A tryptophan on a loop of the target marks this site, along with a neighbouring strand that offers backbone hydrogen bonds and a largely nonpolar stretch of helix. The target is an oxidoreductase FAD/NAD(P)-binding domain-containing protein from Actinomycetes, possibly just one domain of it, and the design is a 69-residue minibinder. All structures and changes in binding here are computed, not measured.

Target sequence: MADELPSGAEVEVRGPLGNWFVWRSEQTEPVLLVAGGSGFVPLAAMIRAHREAASRSPFHLLYSVRTPDDVWYRDHLADGDSCLDVRIVYTRQAPPGSTRAPGRLTPDDLDASAAGLQPNSPIYVCGPTGFVESAGDLLLDLGRDPATIRTERFG

Starting binder: MEIVFLQYEGNLVVIIIRDDGSADWEVFDLENERPLLEGVDSRFRLDPDRPYTREEIEEAFEKRYKELQ

Each trial makes substitutions in the template, meaning the best design so far, and is judged against it.

Trial 1 is I3V, in the binder's first strand, where I3 pairs its backbone with target W23 and rests against W23, M46 and A49. What follows is a predicted gain in binding, so I3V enters the template. Valine keeps both interactions with target W23 but no longer reaches the helix. The shorter side chain may let the strands settle together more easily, though the contacts alone don't explain the gain.

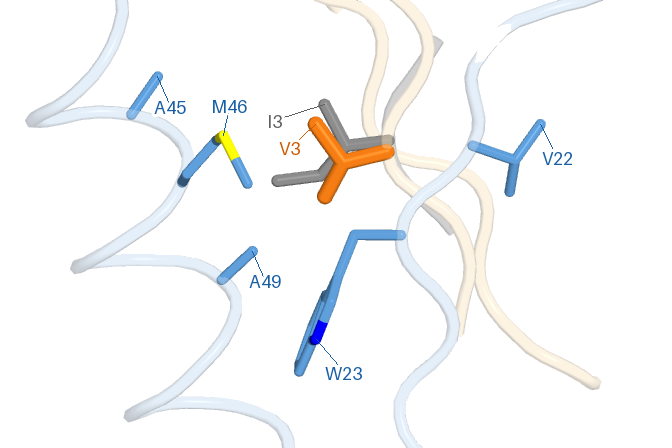
I3V, with the old side chain in gray, the new one in orange, and target residues including W23, M46 and A49 in blue. Each close-up shows one of several predicted models, with close polar atoms joined by dashes; only those that persist from model to model count as bonds in the text.

Trial 2, E26L, replaces a third-strand glutamate that forms a salt bridge with target R48. Predicted affinity roughly matches the template, which stays as it is. Leucine only grazes target V41 and P42, so the lost bridge seems to be worth little, as is common for charge pairs that compete with water.

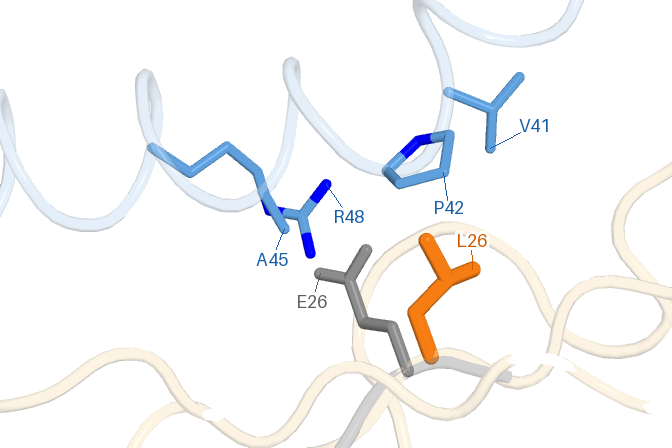
E26L beside target V41, P42, A45 and R48.

Trial 3 is Q7P/P51E/R54L. In the binder, first-strand Q7 hydrogen-bonds to target E152, loop residue P51 has no lasting target contact, and helix residue R54 lies against the loop tryptophan, target W20. This set is expected to leave the binder holding on more tightly, and all three substitutions are carried forward. P7 and L54 both touch target W20, while E51 stays out of the interface. Nonpolar surface around the indole ring may outweigh the lost hydrogen bond, but no single substitution can take the credit.

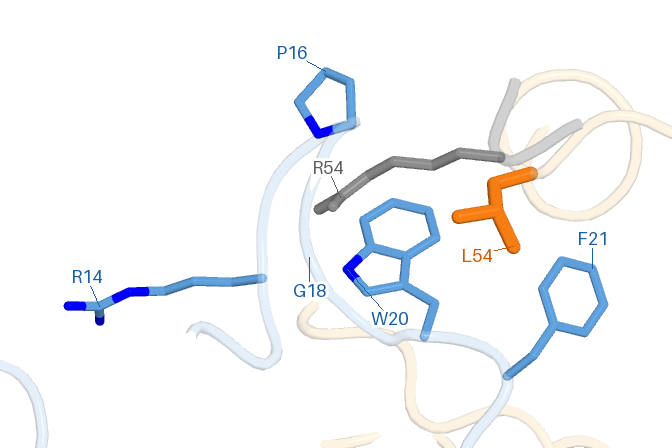
R54L with target R14, P16, W20 and F21.

Trial 4 makes L30Y in a binder loop, where leucine leans on target F154. The predicted binding outlook is negative, and the template keeps leucine. Tyrosine holds on to F154 and adds a hydrogen bond to target E152, while binder F5 picks up target L43. These contacts don't account for the loss, a reminder that a busier interface need not be a better one.

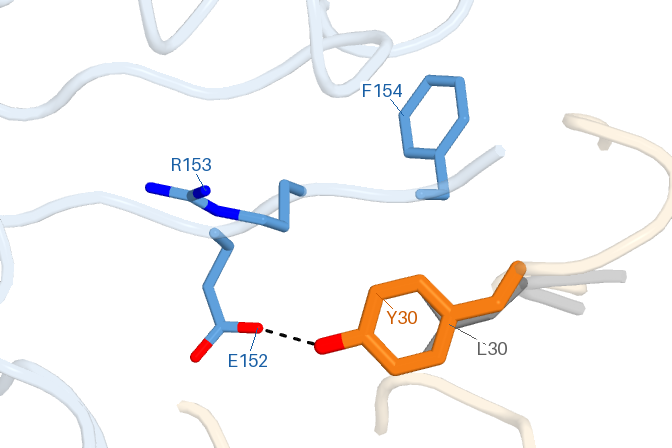
L30Y next to target E152, R153 and F154.

Trial 5 is M1Y. The binder's first residue makes backbone hydrogen bonds with target S25 and lays its side chain along A49, E52 and A53 of the target helix. Modelled engagement wanes sharply, and the variant is dropped. Tyrosine keeps those contacts and hydrogen-bonds to target E52, but binder R18 loses its packing against E52, as does binder P35 against target V41. A rigid ring may nudge the binder out of place where flexible methionine adapts.

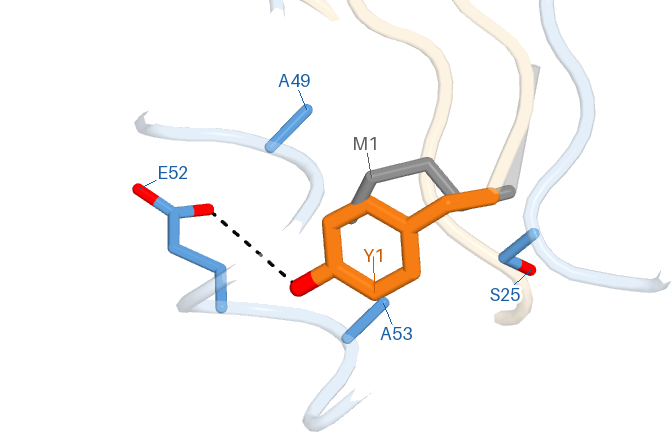
M1Y among target S25, A49, E52 and A53.

Trial 6 changes the binder by L30K/E33M/E58Q. Its L30 and fourth-strand E33 both touch target F154, and its helix residue E58 touches target W20. The prediction is little net effect, so the template stands. K30 forms a salt bridge with target E152, M33 reaches target P42, C126 and F154, and Q58 lets go. Elsewhere the binder gains contacts with target S38, L43 and W72, but its F28 leaves target S38 and F154 and its V14 leaves target P42. The gains and losses plausibly cancel.

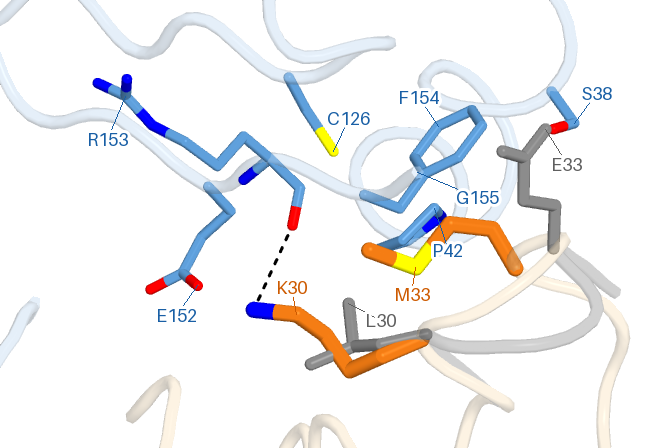
E33M and L30K with target P42, C126, E152 and F154.

Trial 7 is F5M/I16T/E58Y. Binder F5, in the first strand, sits on target P42 and M46, second-strand I16 on target A49, and E58 on target W20. Predicted affinity decreases relative to the template, and nothing is kept. M5 pairs its backbone with target F21 and touches F21, P42, L43 and M46, while Y58 meets target P16 and W20. However, T16 has no stable partner, and binder F28 and P35 lose some packing. Thinner hydrophobic cover over the target helix could be the cost, though the substitutions aren't separated.

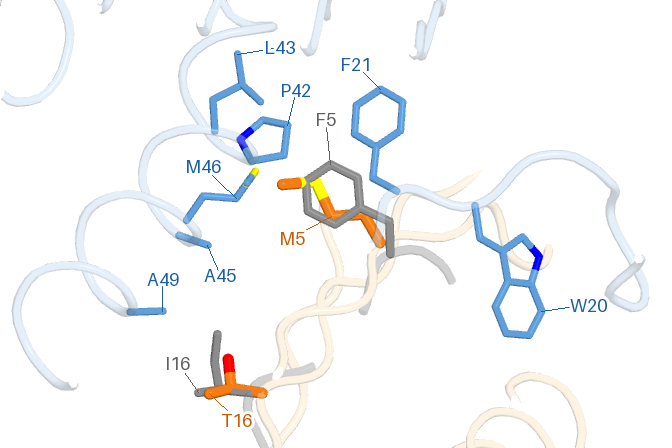
F5M and I16T with target F21, P42, L43, M46 and A49.

Trial 8, E26Q/F28I/E33Q, alters the binder's third and fourth strands. E26 pairs with target R48, F28 spans target S38, V41, P42 and F154, and E33 also touches F154. The variant is predicted to bind less tightly and is set aside. Q26 merely brushes the target helix, I28 reaches only V41 and P42 there, and Q33 adds hydrogen bonds to target S38. Some packing on target W20 and E152 also goes. Since losing the salt bridge makes little difference in trial 2, the missing aromatic ring is a reasonable suspect, but an unproven one.

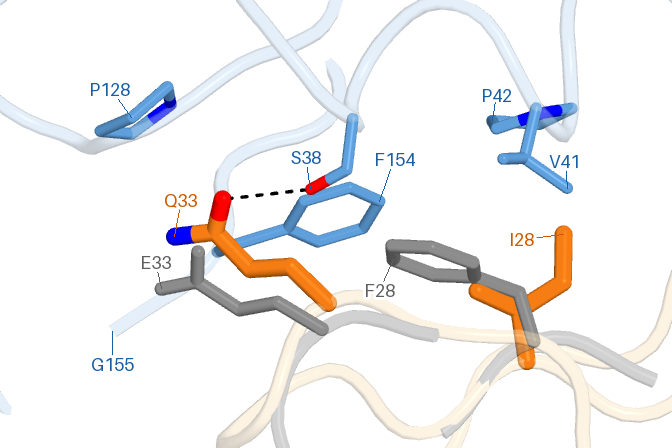
F28I and E33Q with target S38, V41, P42 and F154.

Trial 9 is V3D, at the binder valine that pairs with and rests against target W23. The predicted outlook is strongly negative, and valine stays. No reliable bound arrangement emerges, so there are no new contacts to read. Isoleucine and valine are both nonpolar and comfortable in strands, whereas aspartate is a poor strand former and would presumably have to shed water beside a hydrophobic patch.

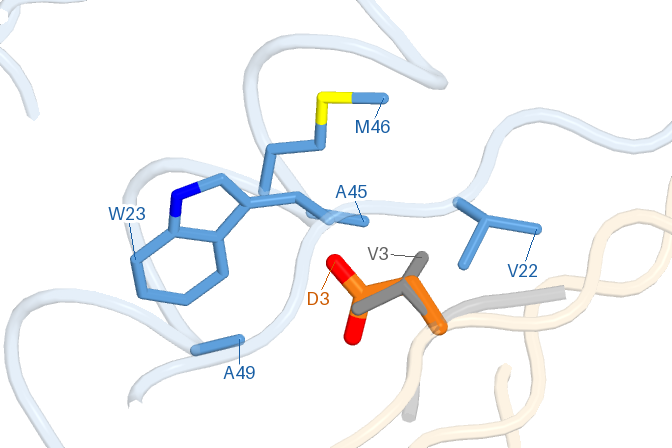
V3D near target W23, A45, M46 and A49.

Trial 10 is E2P/P7I/L12R/Y52K. Binder E2 forms a salt bridge with target R24, P7 touches target W20, second-strand L12 lies on target P42 and E152, and loop residue Y52 has no regular partner. Predicted engagement falls steeply, so the template is unchanged. The variant cannot be placed on the target with confidence. Proline could disturb the start of the pairing strand, and arginine could be too large and polar for leucine's spot, but their effects can't be told apart from the rest.

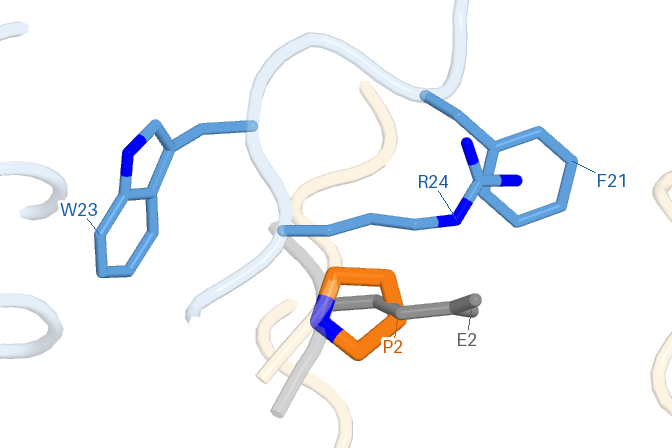
E2P, with the variant laid onto the template's pose, near target F21, W23 and R24.

Trial 11 changes the binder by L6D/P7D/I16E/E33A. Its L6 and P7 contact target W20, I16 contacts target A49, and E33 contacts target F154. A large impairment is predicted, and the set is discarded. The modelling settles on no trustworthy complex. Putting carboxylates in place of nonpolar side chains likely sacrifices packing while adding a desolvation cost.

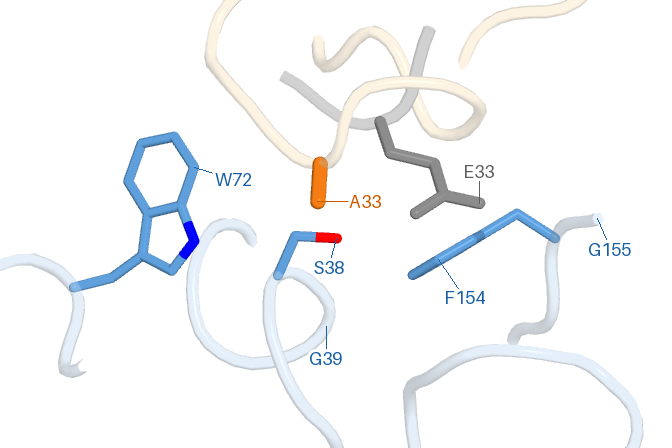
E33A, superimposed on the template's pose, with target S38, W72 and F154.

Trial 12 is L6Y/P7D/E26T/F28S. It replaces binder L6 and P7 at target W20, the glutamate paired with target R48, and the ring spanning target S38, V41, P42 and F154. Computed affinity drops far below that of the template, which is retained. Again the binding geometry is uncertain. My reading is that two separate hydrophobic contact areas are disturbed at once.

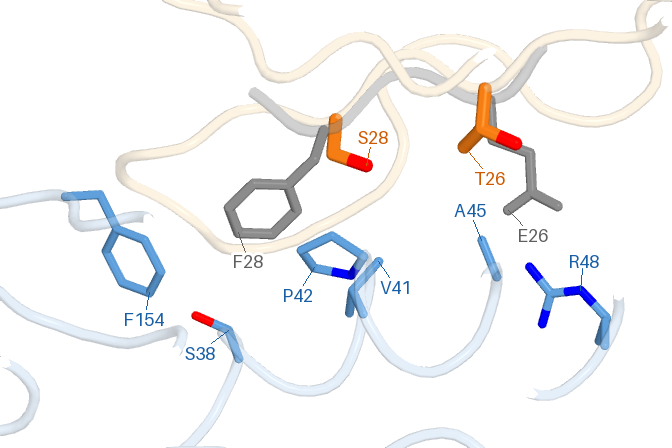
F28S and E26T, overlaid on the template's pose, with target V41, P42, R48 and F154.

Trial 13 is E33A/L54H/E58N. Binder E33 touches target F154, while L54 and E58 face target W20 from the binder's helix. This is predicted to leave the binder much more weakly bound, and it goes no further. A33 touches target S38 instead, H54 moves to target V22, and N58 finds no steady partner. Binder F28 also loses target S38 and F154, and binder P35 loses target V41. Loosening around both target rings, W20 and F154, may explain the size of the drop.

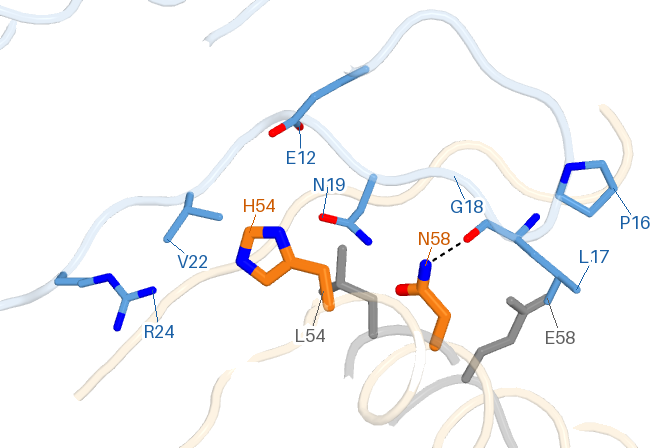
L54H and E58N with target P16, N19, V22 and R24.

Trial 14 tests E33Y alone, replacing the binder glutamate that lies against target F154. The computed outlook for binding is unfavorable, so glutamate remains. Tyrosine goes to target S38 and W72 instead, while binder F28 loses target S38 and P42 and binder L12 loses target E152. The new ring appears to compete with packing that is already in place.

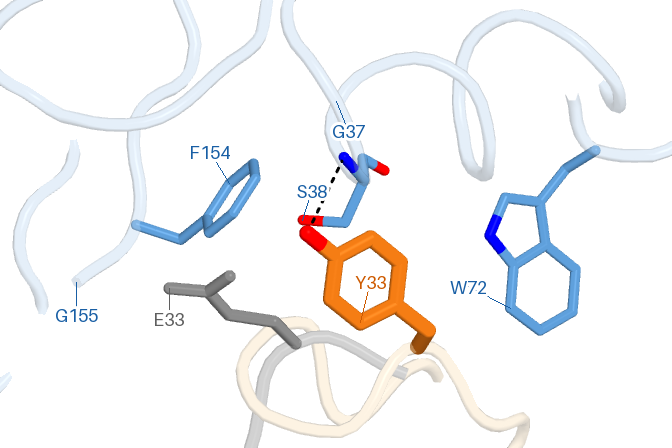
E33Y with target S38, W72 and F154.

Trial 15 is L6N, at a first-strand leucine resting on target W20. Engagement is expected to weaken, and the substitution is not kept. Asparagine hardly reaches the tryptophan, and binder E58 loses contact with it too. Because the two side chains are similar in size, this single change suggests that W20 prefers a nonpolar neighbour here.

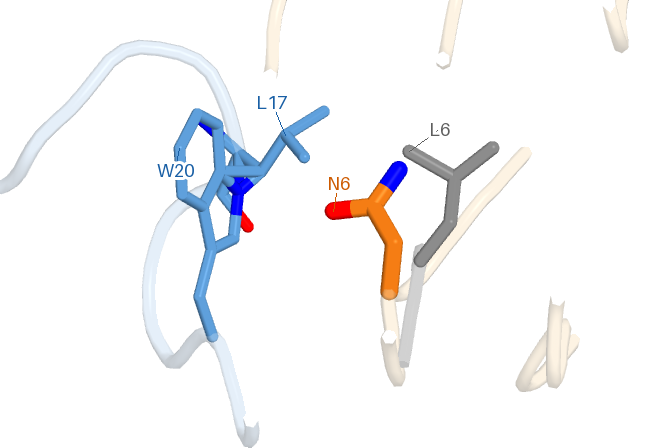
L6N beside target L17 and W20.

Trial 16 changes the binder by E2V/V14I/V27I/L30Y. E2 packs and forms a salt bridge with target R24, second-strand V14 sits on target P42 and A45, third-strand V27 has no persistent target contact, and L30 touches target F154. The predicted result is enhanced binding, and all four join the template. V2 still lies against R24 without the charge pair, I14 keeps valine's partners, and I27 stays off the target. Y30 touches target E152 and F154 and hydrogen-bonds to E152. Binder F5 gains target L43, while binder E58 leaves target W20.

Valine may stabilize the first strand, and isoleucine may fill the space over the target helix better. L30Y alone is unfavorable in trial 4, so either its companions outweigh it or they change how it fits.

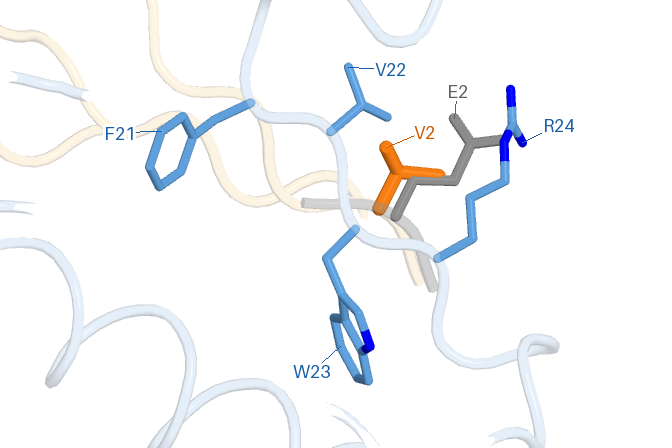
E2V with target F21, V22, W23 and R24.

Trial 17 is F5A/L6I/Y52K. Binder F5 now pairs its backbone with target F21 and nestles among F21, P42, L43 and M46. Binder L6 touches target W20, and Y52 just skims target V11. Predicted affinity is lower than that of the template, which stands. A5 keeps only its interactions with F21, I6 and K52 make no lasting contact, and the binder shifts, losing some packing at its F28, Y30 and P35. The space left by the phenyl ring is a likely cause, although the lost W20 contact may contribute.

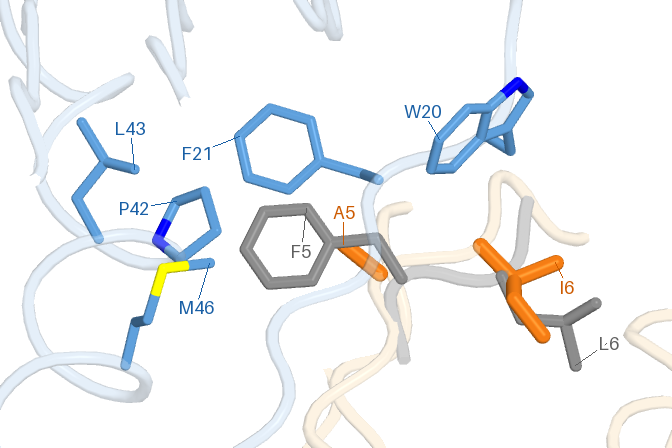
F5A and L6I with target W20, F21, P42, L43 and M46.

The best design overall is the one from trial 16, carrying E2V/I3V/Q7P/V14I/V27I/L30Y/P51E/R54L. It is predicted to bind far better than the starting design, and its interface is modelled with confidence.

Final binder: MVVVFLPYEGNLVIIIIRDDGSADWEIFDYENERPLLEGVDSRFRLDPDREYTLEEIEEAFEKRYKELQ

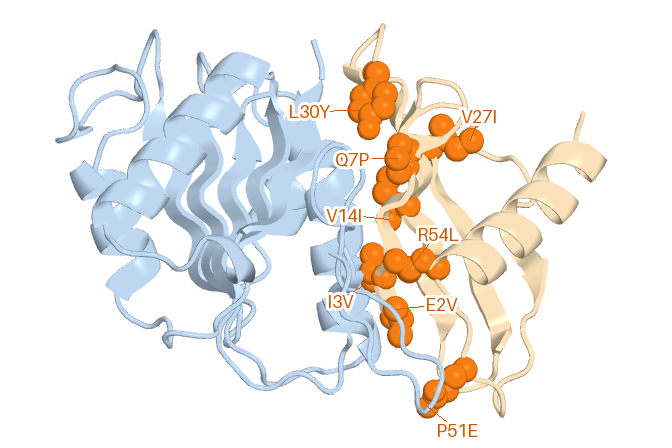
The whole final complex, with the target in pale blue, the binder in pale orange, and side chains that differ from the start as orange spheres.

So what does this target want? The predictions favor a binder whose residues 1, 3 and 5 make backbone hydrogen bonds with target S25, W23 and F21. They prefer flexible methionine to tyrosine at binder position 1, and compact, nonpolar valine at position 3. Around target W20 they favor aliphatic side chains, supplied by binder V4, L6 and L54, with the cleanest evidence for L6. Over the target helix, the best design uses the rings of F5 and F28 alongside aliphatic L12 and I14, with F28 also reaching target F154, though these positions are only ever changed in combination with others.

At the edges, the salt bridges to target R24 and R48 look dispensable, binder position 33 is predicted to do better with glutamate than tyrosine, and tyrosine at position 30 has no demonstrated benefit of its own. The predictions argue against charged or small polar residues at the hydrophobic contacts, against shrinking the two phenylalanines, and against bulky additions that gain a local contact while displacing the packing around them.